The surface this antibody covers is built mostly of β-strands, with a helix and several loops contributing. It mixes greasy and aromatic side chains with polar ones and exposed backbone. It belongs to a DUF4440 domain-containing protein from Lactobacillaceae. Nothing here was tested at the bench: every structure and every outcome is computed, and whether any design truly binds is unknown.

Target sequence: MEKNKAIDGYRQFNVAMRNSDVTTLKQLLSSDFTLTHMSGFVQPIDQWLAQIANGQMHYFSSREQSVNARAIKNGWQVTGNNIVNAQINRGIRTDWQLHTVMEIIEKDGIPVIQKAVVTPY

Starting binder, VH and VL: VH: QVQLVQSGAEVKKPGSSVKVSCKASGGTLSKAFIGWVRQAPGQGLEWMGVILPTSGTKDYPQRFQGRVTITADESTATAYMELRSLRSDDTAVYYCARRSVYGSSGELDYYWGQGTLVTVSS VL: DIQMTQSPSSLSASVGDRVTITCRASDMIFGWLNWYQHKPGEAPKLLIYSASNLQTGVPSRFSGSGSGTDFTLTINNLQPEDFATYYCQQLYDTRSSFGGGTKVEIK

This is the structural model for those sequences.
Amino acid sequence: MEKNKAIDGYRQFNVAMRNSDVTTLKQLLSSDFTLTHMSGFVQPIDQWLAQIANGQMHYFSSREQSVNARAIKNGWQVTGNNIVNAQINRGIRTDWQLHTVMEIIEKDGIPVIQKAVVTPY
Amino acid sequence: QVQLVQSGAEVKKPGSSVKVSCKASGGTLSKAFIGWVRQAPGQGLEWMGVILPTSGTKDYPQRFQGRVTITADESTATAYMELRSLRSDDTAVYYCARRSVYGSSGELDYYWGQGTLVTVSS
Amino acid sequence: DIQMTQSPSSLSASVGDRVTITCRASDMIFGWLNWYQHKPGEAPKLLIYSASNLQTGVPSRFSGSGSGTDFTLTINNLQPEDFATYYCQQLYDTRSSFGGGTKVEIK
Repeated sequence: MEKNKAIDGYRQFNVAMRNSDVTTLKQLLSSDFTLTHMSGFVQPIDQWLAQIANGQMHYFSSREQSVNARAIKNGWQVTGNNIVNAQINRGIRTDWQLHTVMEIIEKDGIPVIQKAVVTPY
Repeated sequence: QVQLVQSGAEVKKPGSSVKVSCKASGGTLSKAFIGWVRQAPGQGLEWMGVILPTSGTKDYPQRFQGRVTITADESTATAYMELRSLRSDDTAVYYCARRSVYGSSGELDYYWGQGTLVTVSS
Repeated sequence: DIQMTQSPSSLSASVGDRVTITCRASDMIFGWLNWYQHKPGEAPKLLIYSASNLQTGVPSRFSGSGSGTDFTLTINNLQPEDFATYYCQQLYDTRSSFGGGTKVEIK
């Protein structure tokens, strides 16, 4: 898998997320994907997608500031900084400066995101 | 390893305010949430609020809205909690706690300060 | 704001016992829950995060379970150092809250 395809996977994730497009997100994510939130909560895929579908996690916009990728054994580690306007659960809607680290591998010609770890920057 | 060092015990009169400091020794406040928790005598832990110093984002429970202000100074690696219009039932030990996620695997760092006793009496 | 109801408020137990402590959220918090141990004169200590994940350095006799609104902390083979007060905390949003605590006392 080329570096640019891994970066495109990251970008597709952010577009699907800001559009609450859980169908596309499910296609981009492995079945055992987890999201580690800035709080330290490790959230499984089905729960996260359900909260997006219910509007409990609402990502209103996502503006990319930087993205790069580093080769790893079976794919790429993609690291991006995005400013994400979001309301997470019952929190306030605000702009978050989010540093996201993803592991992305190729399956059948498409990028598949294995996990994401989100921290503030 | 990061250590949180809080300011010393204080005795205050009702109606005054108190400002407790929390300094990250051997580290920074960057990329971490700083929370404040208190415990009154004979009572449980009570959440007071949180700040993310890198953005200044902060939030407080409704019962503390208008009375508490949490701030941070990244240049000194110090967070502050100010509680105003003190009452005798604000007598408590006040803790700061630093929470951050690190590494590509998402490991959790969670450290507490030693606590600061604030006594409110006339 | 989400309220956490913890039970029992206290219990008496002997070394070697298995104890269970429950925590209920007033609203759905999924797995956004931590458990803490608190001893007099010390800062609270994180035991469990994300409802069931054991924090580094915490003995495996501690375990957490539950999802949604109902959660349980279990201590197997209670040790002398486990006599303390235990708290749950929801971190579903930035307006967090603790349960009322459970004091575990020696019988």

Residues marked VH or VL are the binder's, numbered sequentially along each chain. In the starting model, VH L52 rests against the target's W96 and P120, VL W32 sits among the target's H37, F41 and M57, and VL D27 forms a salt bridge with the target's R90. This design is the first baseline.

## Variant 1

Q: Three mutations come together: VH S104V and VH Y110Q in CDR-H3, and VL F30I in CDR-L1. S104 only grazes the target, Y110 has no steady contact, and F30 lies against the target's Q47, Q51 and Q56. True or false: this variant is predicted to cost the binder some of its binding to the target.

A: False; predicted binding is retained, about level with the baseline, which stays as it was. I30 still covers Q47 and Q51, and V104 now nestles against Q77 and V101. Perhaps a smaller greasy side chain is enough beside these glutamines.

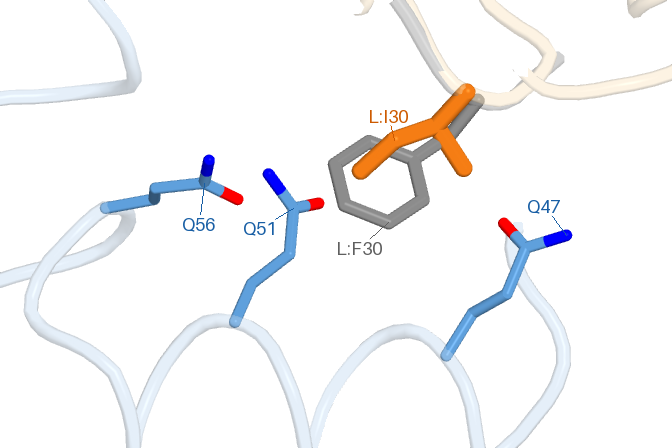
VL F30I, with the old side chain in gray, the new one in orange and the target's Q47, Q51 and Q56 in blue. In every panel, a dashed line is a polar contact in that particular model; the discussion ignores those that don't recur across predictions.

## Variant 2

Q: Two CDR-H3 mutations: VH S105A and VH L108E. S105 lightly meets the target's K115 and V117; L108 lightly meets S39 and G40. Tell me whether this variant is predicted to bind the target better or worse than the baseline.

A: Worse, by a large predicted margin, so neither mutation is kept. The model cannot place A105 or E108 with confidence. A likely reason is that E108 puts a charge where a greasy side chain had been, though the pair is not separated.

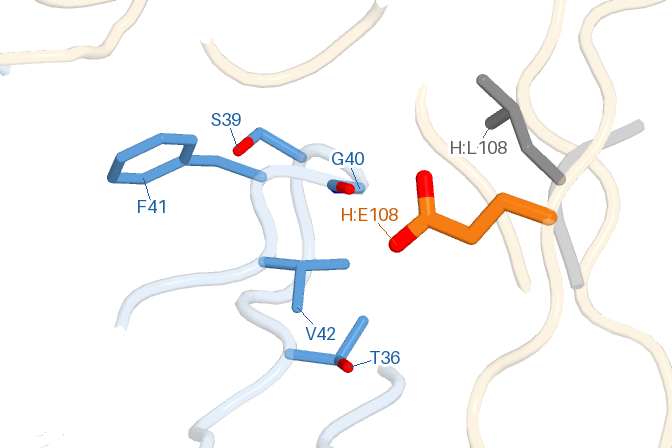
VH L108E beside the target's T36, S39, G40, F41 and V42.

## Variant 3

Q: VH L108I in CDR-H3 joins VL F30V in CDR-L1. L108 has its light contact with the target's S39 and G40, and F30 covers Q47, Q51 and Q56. Is this predicted to be a worse binder than the baseline?

A: No, it is predicted to bind about the same, and the baseline stands. I108 settles on G40, while V30 keeps only Q47. Both positions seem to accept another greasy side chain.

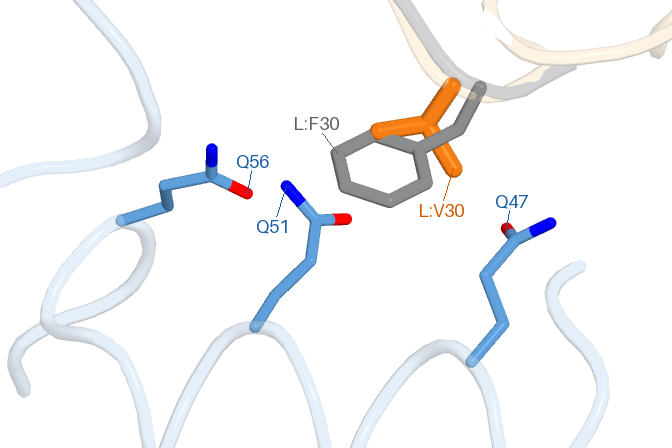
VL F30V beside the target's Q47, Q51 and Q56.

## Variant 4

Q: This variant carries VH F33L in CDR-H1, VL F30N in CDR-L1 and VL S50P in CDR-L2. F33 touches the target's M38, F30 covers the three glutamines, and S50 touches F41 while its side chain hydrogen-bonds to the backbone of V42. True or false: the trio is predicted to cost the binder some binding.

A: True, binding is predicted to be lost, and the baseline stays. L33 keeps M38, N30 hydrogen-bonds to Q47 and Q56, and P50 meets V42 through backbone alone. Proline has no side-chain hydroxyl to replace serine's bond, which may contribute, but the three are not separated.

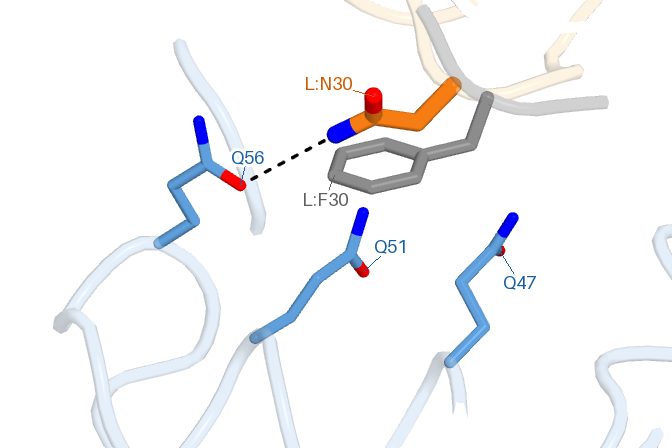
VL F30N beside the target's Q47, Q51 and Q56.

## Variant 5

Q: VH K31R in CDR-H1, VH T57I in CDR-H2 and VL F30V come together. K31 lies on the target's P120, T57 on W96, and F30 on Q47, Q51 and Q56. Tell me whether this leaves the binder predicted to bind better or worse than the baseline.

A: Better, as predicted, and all three mutations enter the new baseline. I57 reaches T94 as well as W96, R31 skims H99, T119, P120 and Y121, and V30 keeps Q47 and Q51. I57's larger greasy surface beside W96 is a plausible source of the gain, but the trio shares the credit.

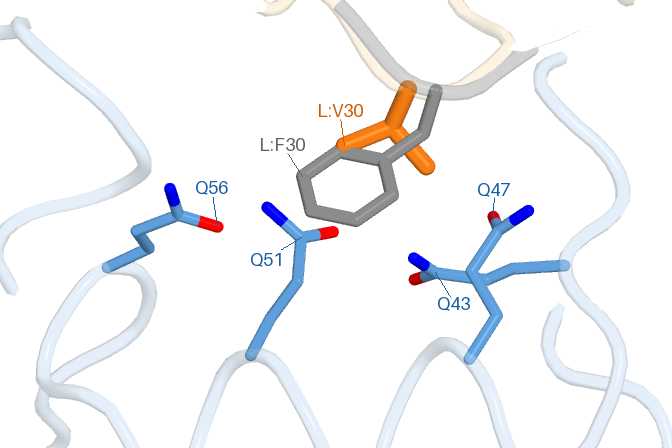
VL F30V beside the target's Q43, Q47, Q51 and Q56.

## Variant 6

Q: Two light-chain mutations: VL S50I in CDR-L2 and VL D93E in CDR-L3. S50 touches the target's F41 and hydrogen-bonds to V42's backbone; D93 lies against R90. Is this predicted to be a worse binder than the baseline?

A: Yes, it is predicted to bind worse, and the baseline holds. I50 keeps F41 but cannot make the serine's hydrogen bond, a likely part of the loss. E93 stays on R90, so its share is unclear.

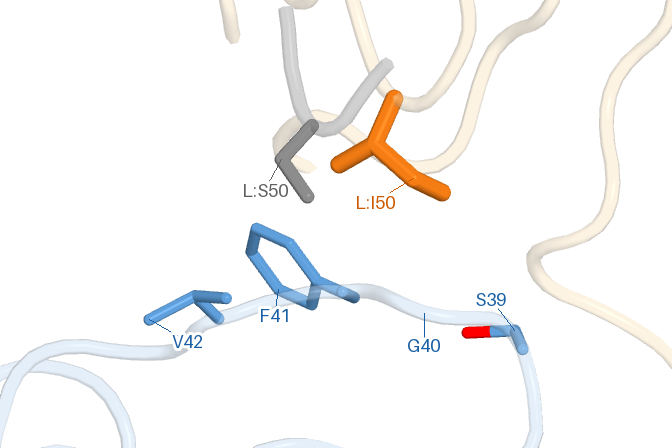
VL S50I beside the target's S39, G40, F41 and V42.

## Variant 7

Q: VL N53R in CDR-L2 is paired with VL Y92F in CDR-L3. N53 just reaches the target's V42, while Y92 lies on N89 and R90 and hydrogen-bonds to N89 through both side chain and backbone. True or false: this pair is predicted to cost the binder some binding.

A: False; predicted binding stays about equal, and the baseline is unchanged. R53 now rests on V42. F92 gives up the hydroxyl's bond but keeps the backbone one and the ring's contacts, which may be why little changes.

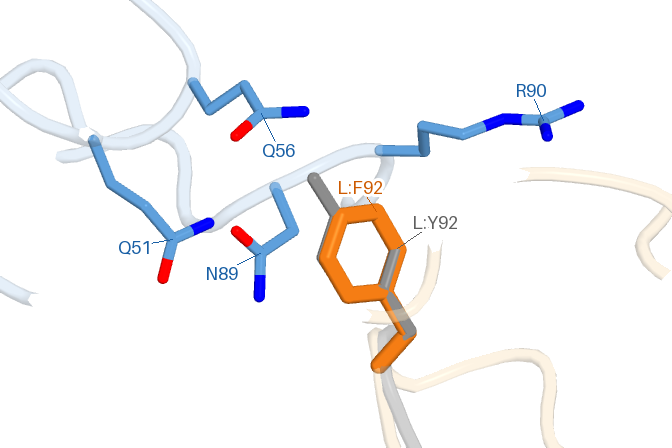
VL Y92F beside the target's Q51, Q56, N89 and R90.

## Variant 8

Q: VH T54L in CDR-H2 joins VH L108Y in CDR-H3. T54's side chain hydrogen-bonds to the backbone of the target's Y121; L108 lightly meets S39 and G40. Tell me whether the binder is now predicted to bind better or worse than the baseline.

A: Worse, by prediction, so neither is carried forward. Y108 gains a hydrogen bond to S39's backbone, but VH R99 loses its own there. L54 sits on Y121 and, being greasy, cannot replace threonine's bond. That may matter, though the pair leaves it open.

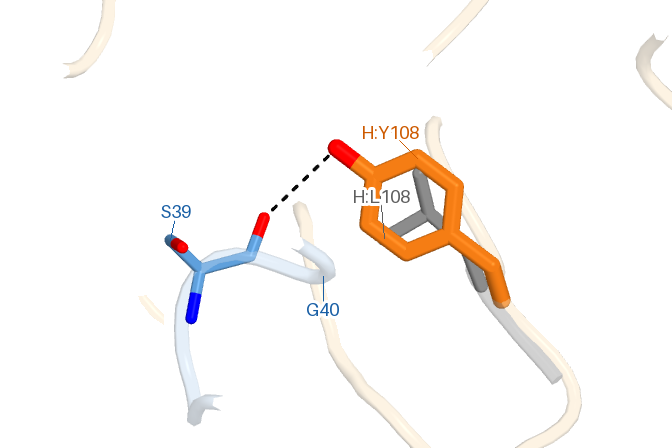
VH L108Y beside the target's S39 and G40.

## Variant 9

Q: VL W32Q in CDR-L1 comes with VL D93Y in CDR-L3. W32 fills the space among the target's H37, F41 and M57; D93 lies on R90. Is this predicted to be a worse binder than the baseline?

A: Yes, much worse by prediction, and the baseline stays. The whole binder shifts: Y93 moves onto H37, M38, S39, I88 and W96, while VH L52 leaves W96 and P120. Glutamine is smaller and polar, so it probably cannot stand in for tryptophan, but D93Y may share the blame.

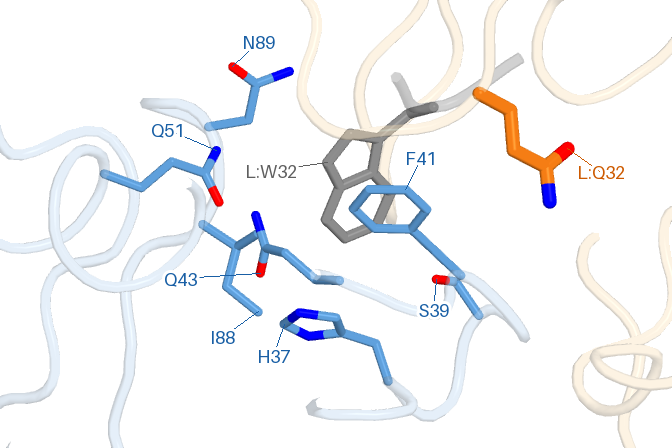
VL W32Q beside the target's H37, S39, F41, Q43, Q51, I88 and N89.

## Variant 10

Q: VH L108Y appears with VL Y49R, a framework mutation. L108 lightly meets the target's S39 and G40, and Y49 lightly meets G40 and V42. True or false: this variant is predicted to cost the binder some binding.

A: False; predicted binding is about the same, and the baseline remains. Y108 hydrogen-bonds to S39's backbone and R49 to G40's. These added bonds bring no predicted gain, and the contacts do not show why.

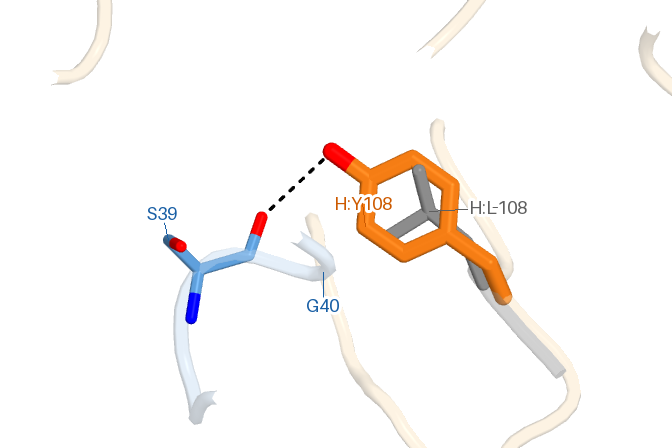
VH L108Y beside the target's S39 and G40.

## Variant 11

Q: VH F33L in CDR-H1 is paired with VL D93N in CDR-L3. F33 touches the target's M38 and W96, and D93 lies on R90. Tell me whether the binder is now predicted to bind better or worse than the baseline.

A: Better, by prediction, and both mutations join the baseline. N93 hydrogen-bonds to N89's backbone and rests on N89 and G91. L33 holds M38 and adds P120, while VH L52 adds M38. An uncharged, polar side chain may suit this loop better, but the pair shares the credit.

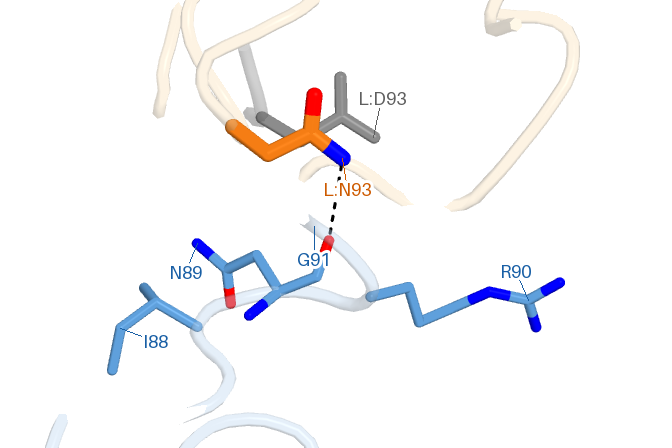
VL D93N beside the target's I88, N89, R90 and G91.

## Variant 12

Q: VH I57K in CDR-H2 joins VL Y92L in CDR-L3. I57 lies on the target's T94 and W96; Y92 hydrogen-bonds to Q56 and N89 and rests on N89. Is this predicted to be a worse binder than the baseline?

A: Yes, far worse by prediction, and the baseline stays. K57 keeps both neighbors and adds hydrogen bonds to T94 and D95's backbone, so its contacts do not explain the fall. L92 has no hydroxyl or ring, and its bond to Q56 is gone, which may contribute.

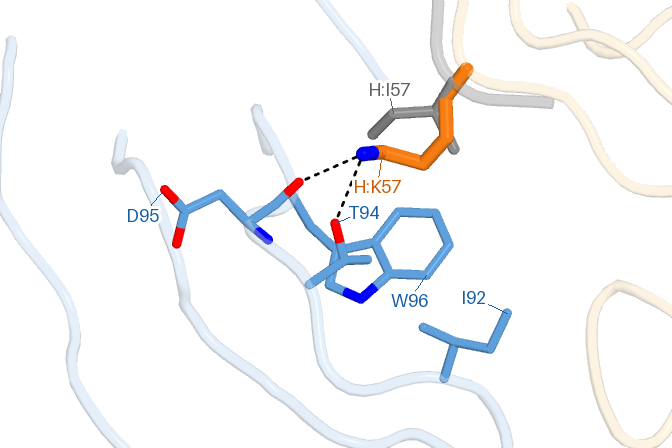
VH I57K beside the target's I92, T94, D95 and W96.

## Variant 13

Q: Three mutations: VH A32S in CDR-H1, VH G103P in CDR-H3 and VL Y92F in CDR-L3. A32 grazes the target's P120, G103 grazes V117, and Y92 holds Q56 and N89. True or false: the trio is predicted to cost the binder some binding.

A: True, and the predicted loss is large; the baseline is kept. F92 turns toward H37, F41, M57 and I88, and P103 meets H99 and T119. Y92F was tolerated in an earlier pairing, so stiff proline replacing flexible glycine is a reasonable suspect, not a proven one.

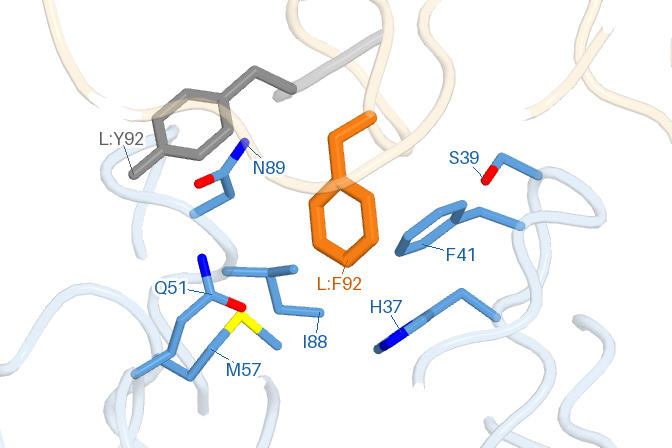
VL Y92F beside the target's H37, S39, F41, Q51, M57, I88 and N89.

## Variant 14

Q: VH R31D in CDR-H1 comes with VL Y92D in CDR-L3. R31 hydrogen-bonds to the target's H99 and also touches T119; Y92 holds Q56 and N89. Tell me whether this is predicted to bind better or worse than the baseline.

A: Worse, by a large predicted margin, and the baseline is unchanged. Neither aspartate is placed reliably. One mutation reverses a charge and the other swaps an aromatic ring for a small acid; either could plausibly hurt.

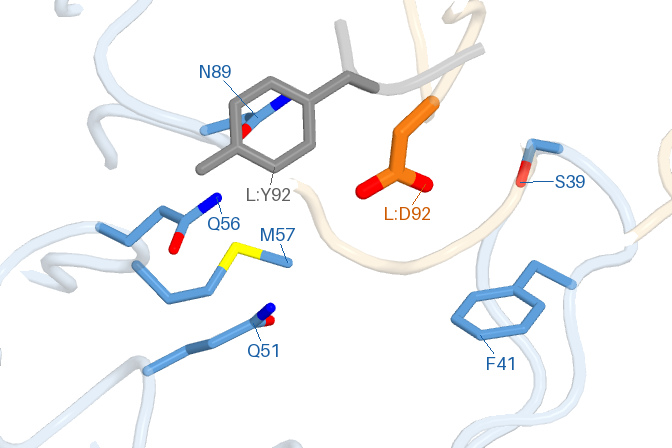
VL Y92D beside the target's S39, F41, Q51, Q56, M57 and N89.

## Variant 15

Q: VH L52F in CDR-H2 joins VL Y49T in the framework. L52 lies against the target's M38, W96 and P120; Y49 grazes G40 and V42. Is this predicted to be a worse binder than the baseline?

A: No, it is predicted to bind about the same, so the baseline stays. F52 keeps all three neighbors, consistent with a greasy side chain being what counts. T49 loses its slight contact at no evident cost.

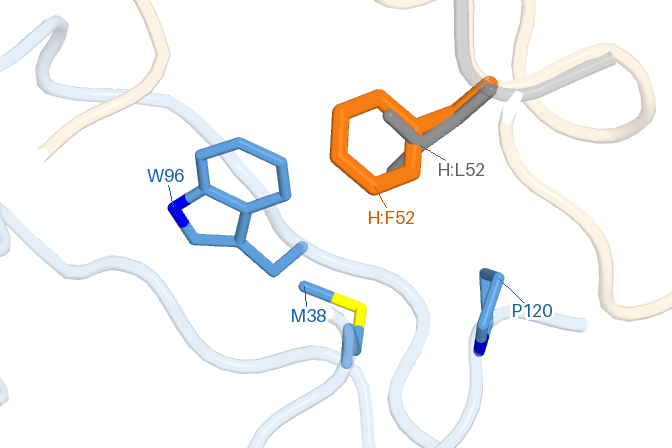
VH L52F beside the target's M38, W96 and P120.

## Variant 16

Q: VH R99K in CDR-H3 is paired with VL Y92L in CDR-L3. R99 skims the target's S39, and Y92 holds Q56 and N89. True or false: this pair is predicted to cost the binder some binding.

A: True, with a large predicted loss, and neither mutation is kept. Neither new side chain is placed reliably, so the contacts explain little. Losing tyrosine's ring and hydroxyl may again play a part.

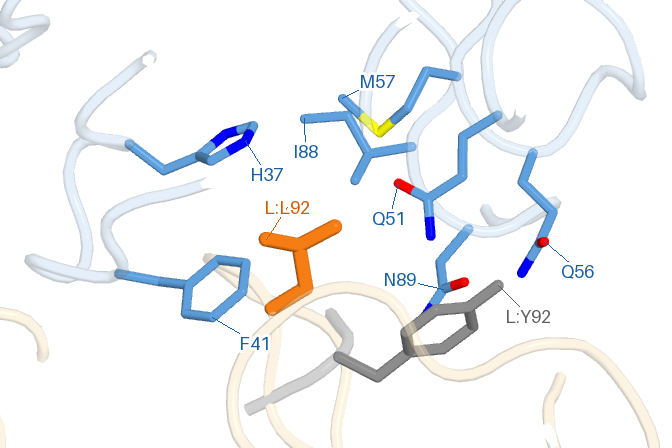
VL Y92L beside the target's H37, F41, Q51, Q56, M57, I88 and N89.

## The best design

The baseline set by variant 11 is the overall best, predicted to bind far better than the start. It carries VH K31R, F33L and T57I, and VL F30V and D93N.

Final binder, VH and VL: VH: QVQLVQSGAEVKKPGSSVKVSCKASGGTLSRALIGWVRQAPGQGLEWMGVILPTSGIKDYPQRFQGRVTITADESTATAYMELRSLRSDDTAVYYCARRSVYGSSGELDYYWGQGTLVTVSS VL: DIQMTQSPSSLSASVGDRVTITCRASDMIVGWLNWYQHKPGEAPKLLIYSASNLQTGVPSRFSGSGSGTDFTLTINNLQPEDFATYYCQQLYNTRSSFGGGTKVEIK

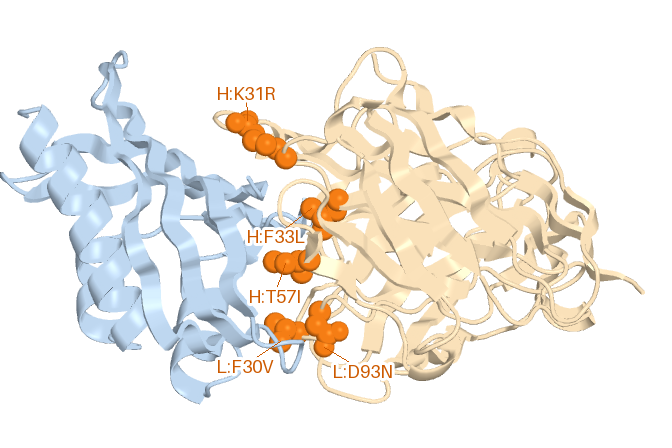
The whole final complex, with the target in pale blue, the binder in pale orange and the side chains that differ from the start as orange spheres.

## What this target wants from a binder

On the heavy chain, the predictions favor greasy side chains at 52 and 57, against the target's M38, W96, P120 and T94. Leucine and phenylalanine both serve at 52. At 57, isoleucine belongs to a winning trio and lysine to a badly losing pair. Leucine at 33 appears in both a losing and a winning variant, so its own effect is unsettled. Position 31 favors a positive charge near H99; aspartate there comes with a large loss. R99 is best left alone, and at 108 glutamate is the one to avoid.

On the light chain, the predictions favor tryptophan at 32, among H37, F41 and M57, and serine at 50, where both replacements tried accompany losses. Tyrosine is the safest choice at 92: phenylalanine gives mixed results, while leucine and aspartate appear only in large losses. Asparagine looks best at 93, and a modest greasy side chain suffices at 30. Position 49 tolerates change.

Most mutations came in company, so these are leanings, not isolated effects. One caution recurs: added hydrogen bonds do not reliably bring a better prediction.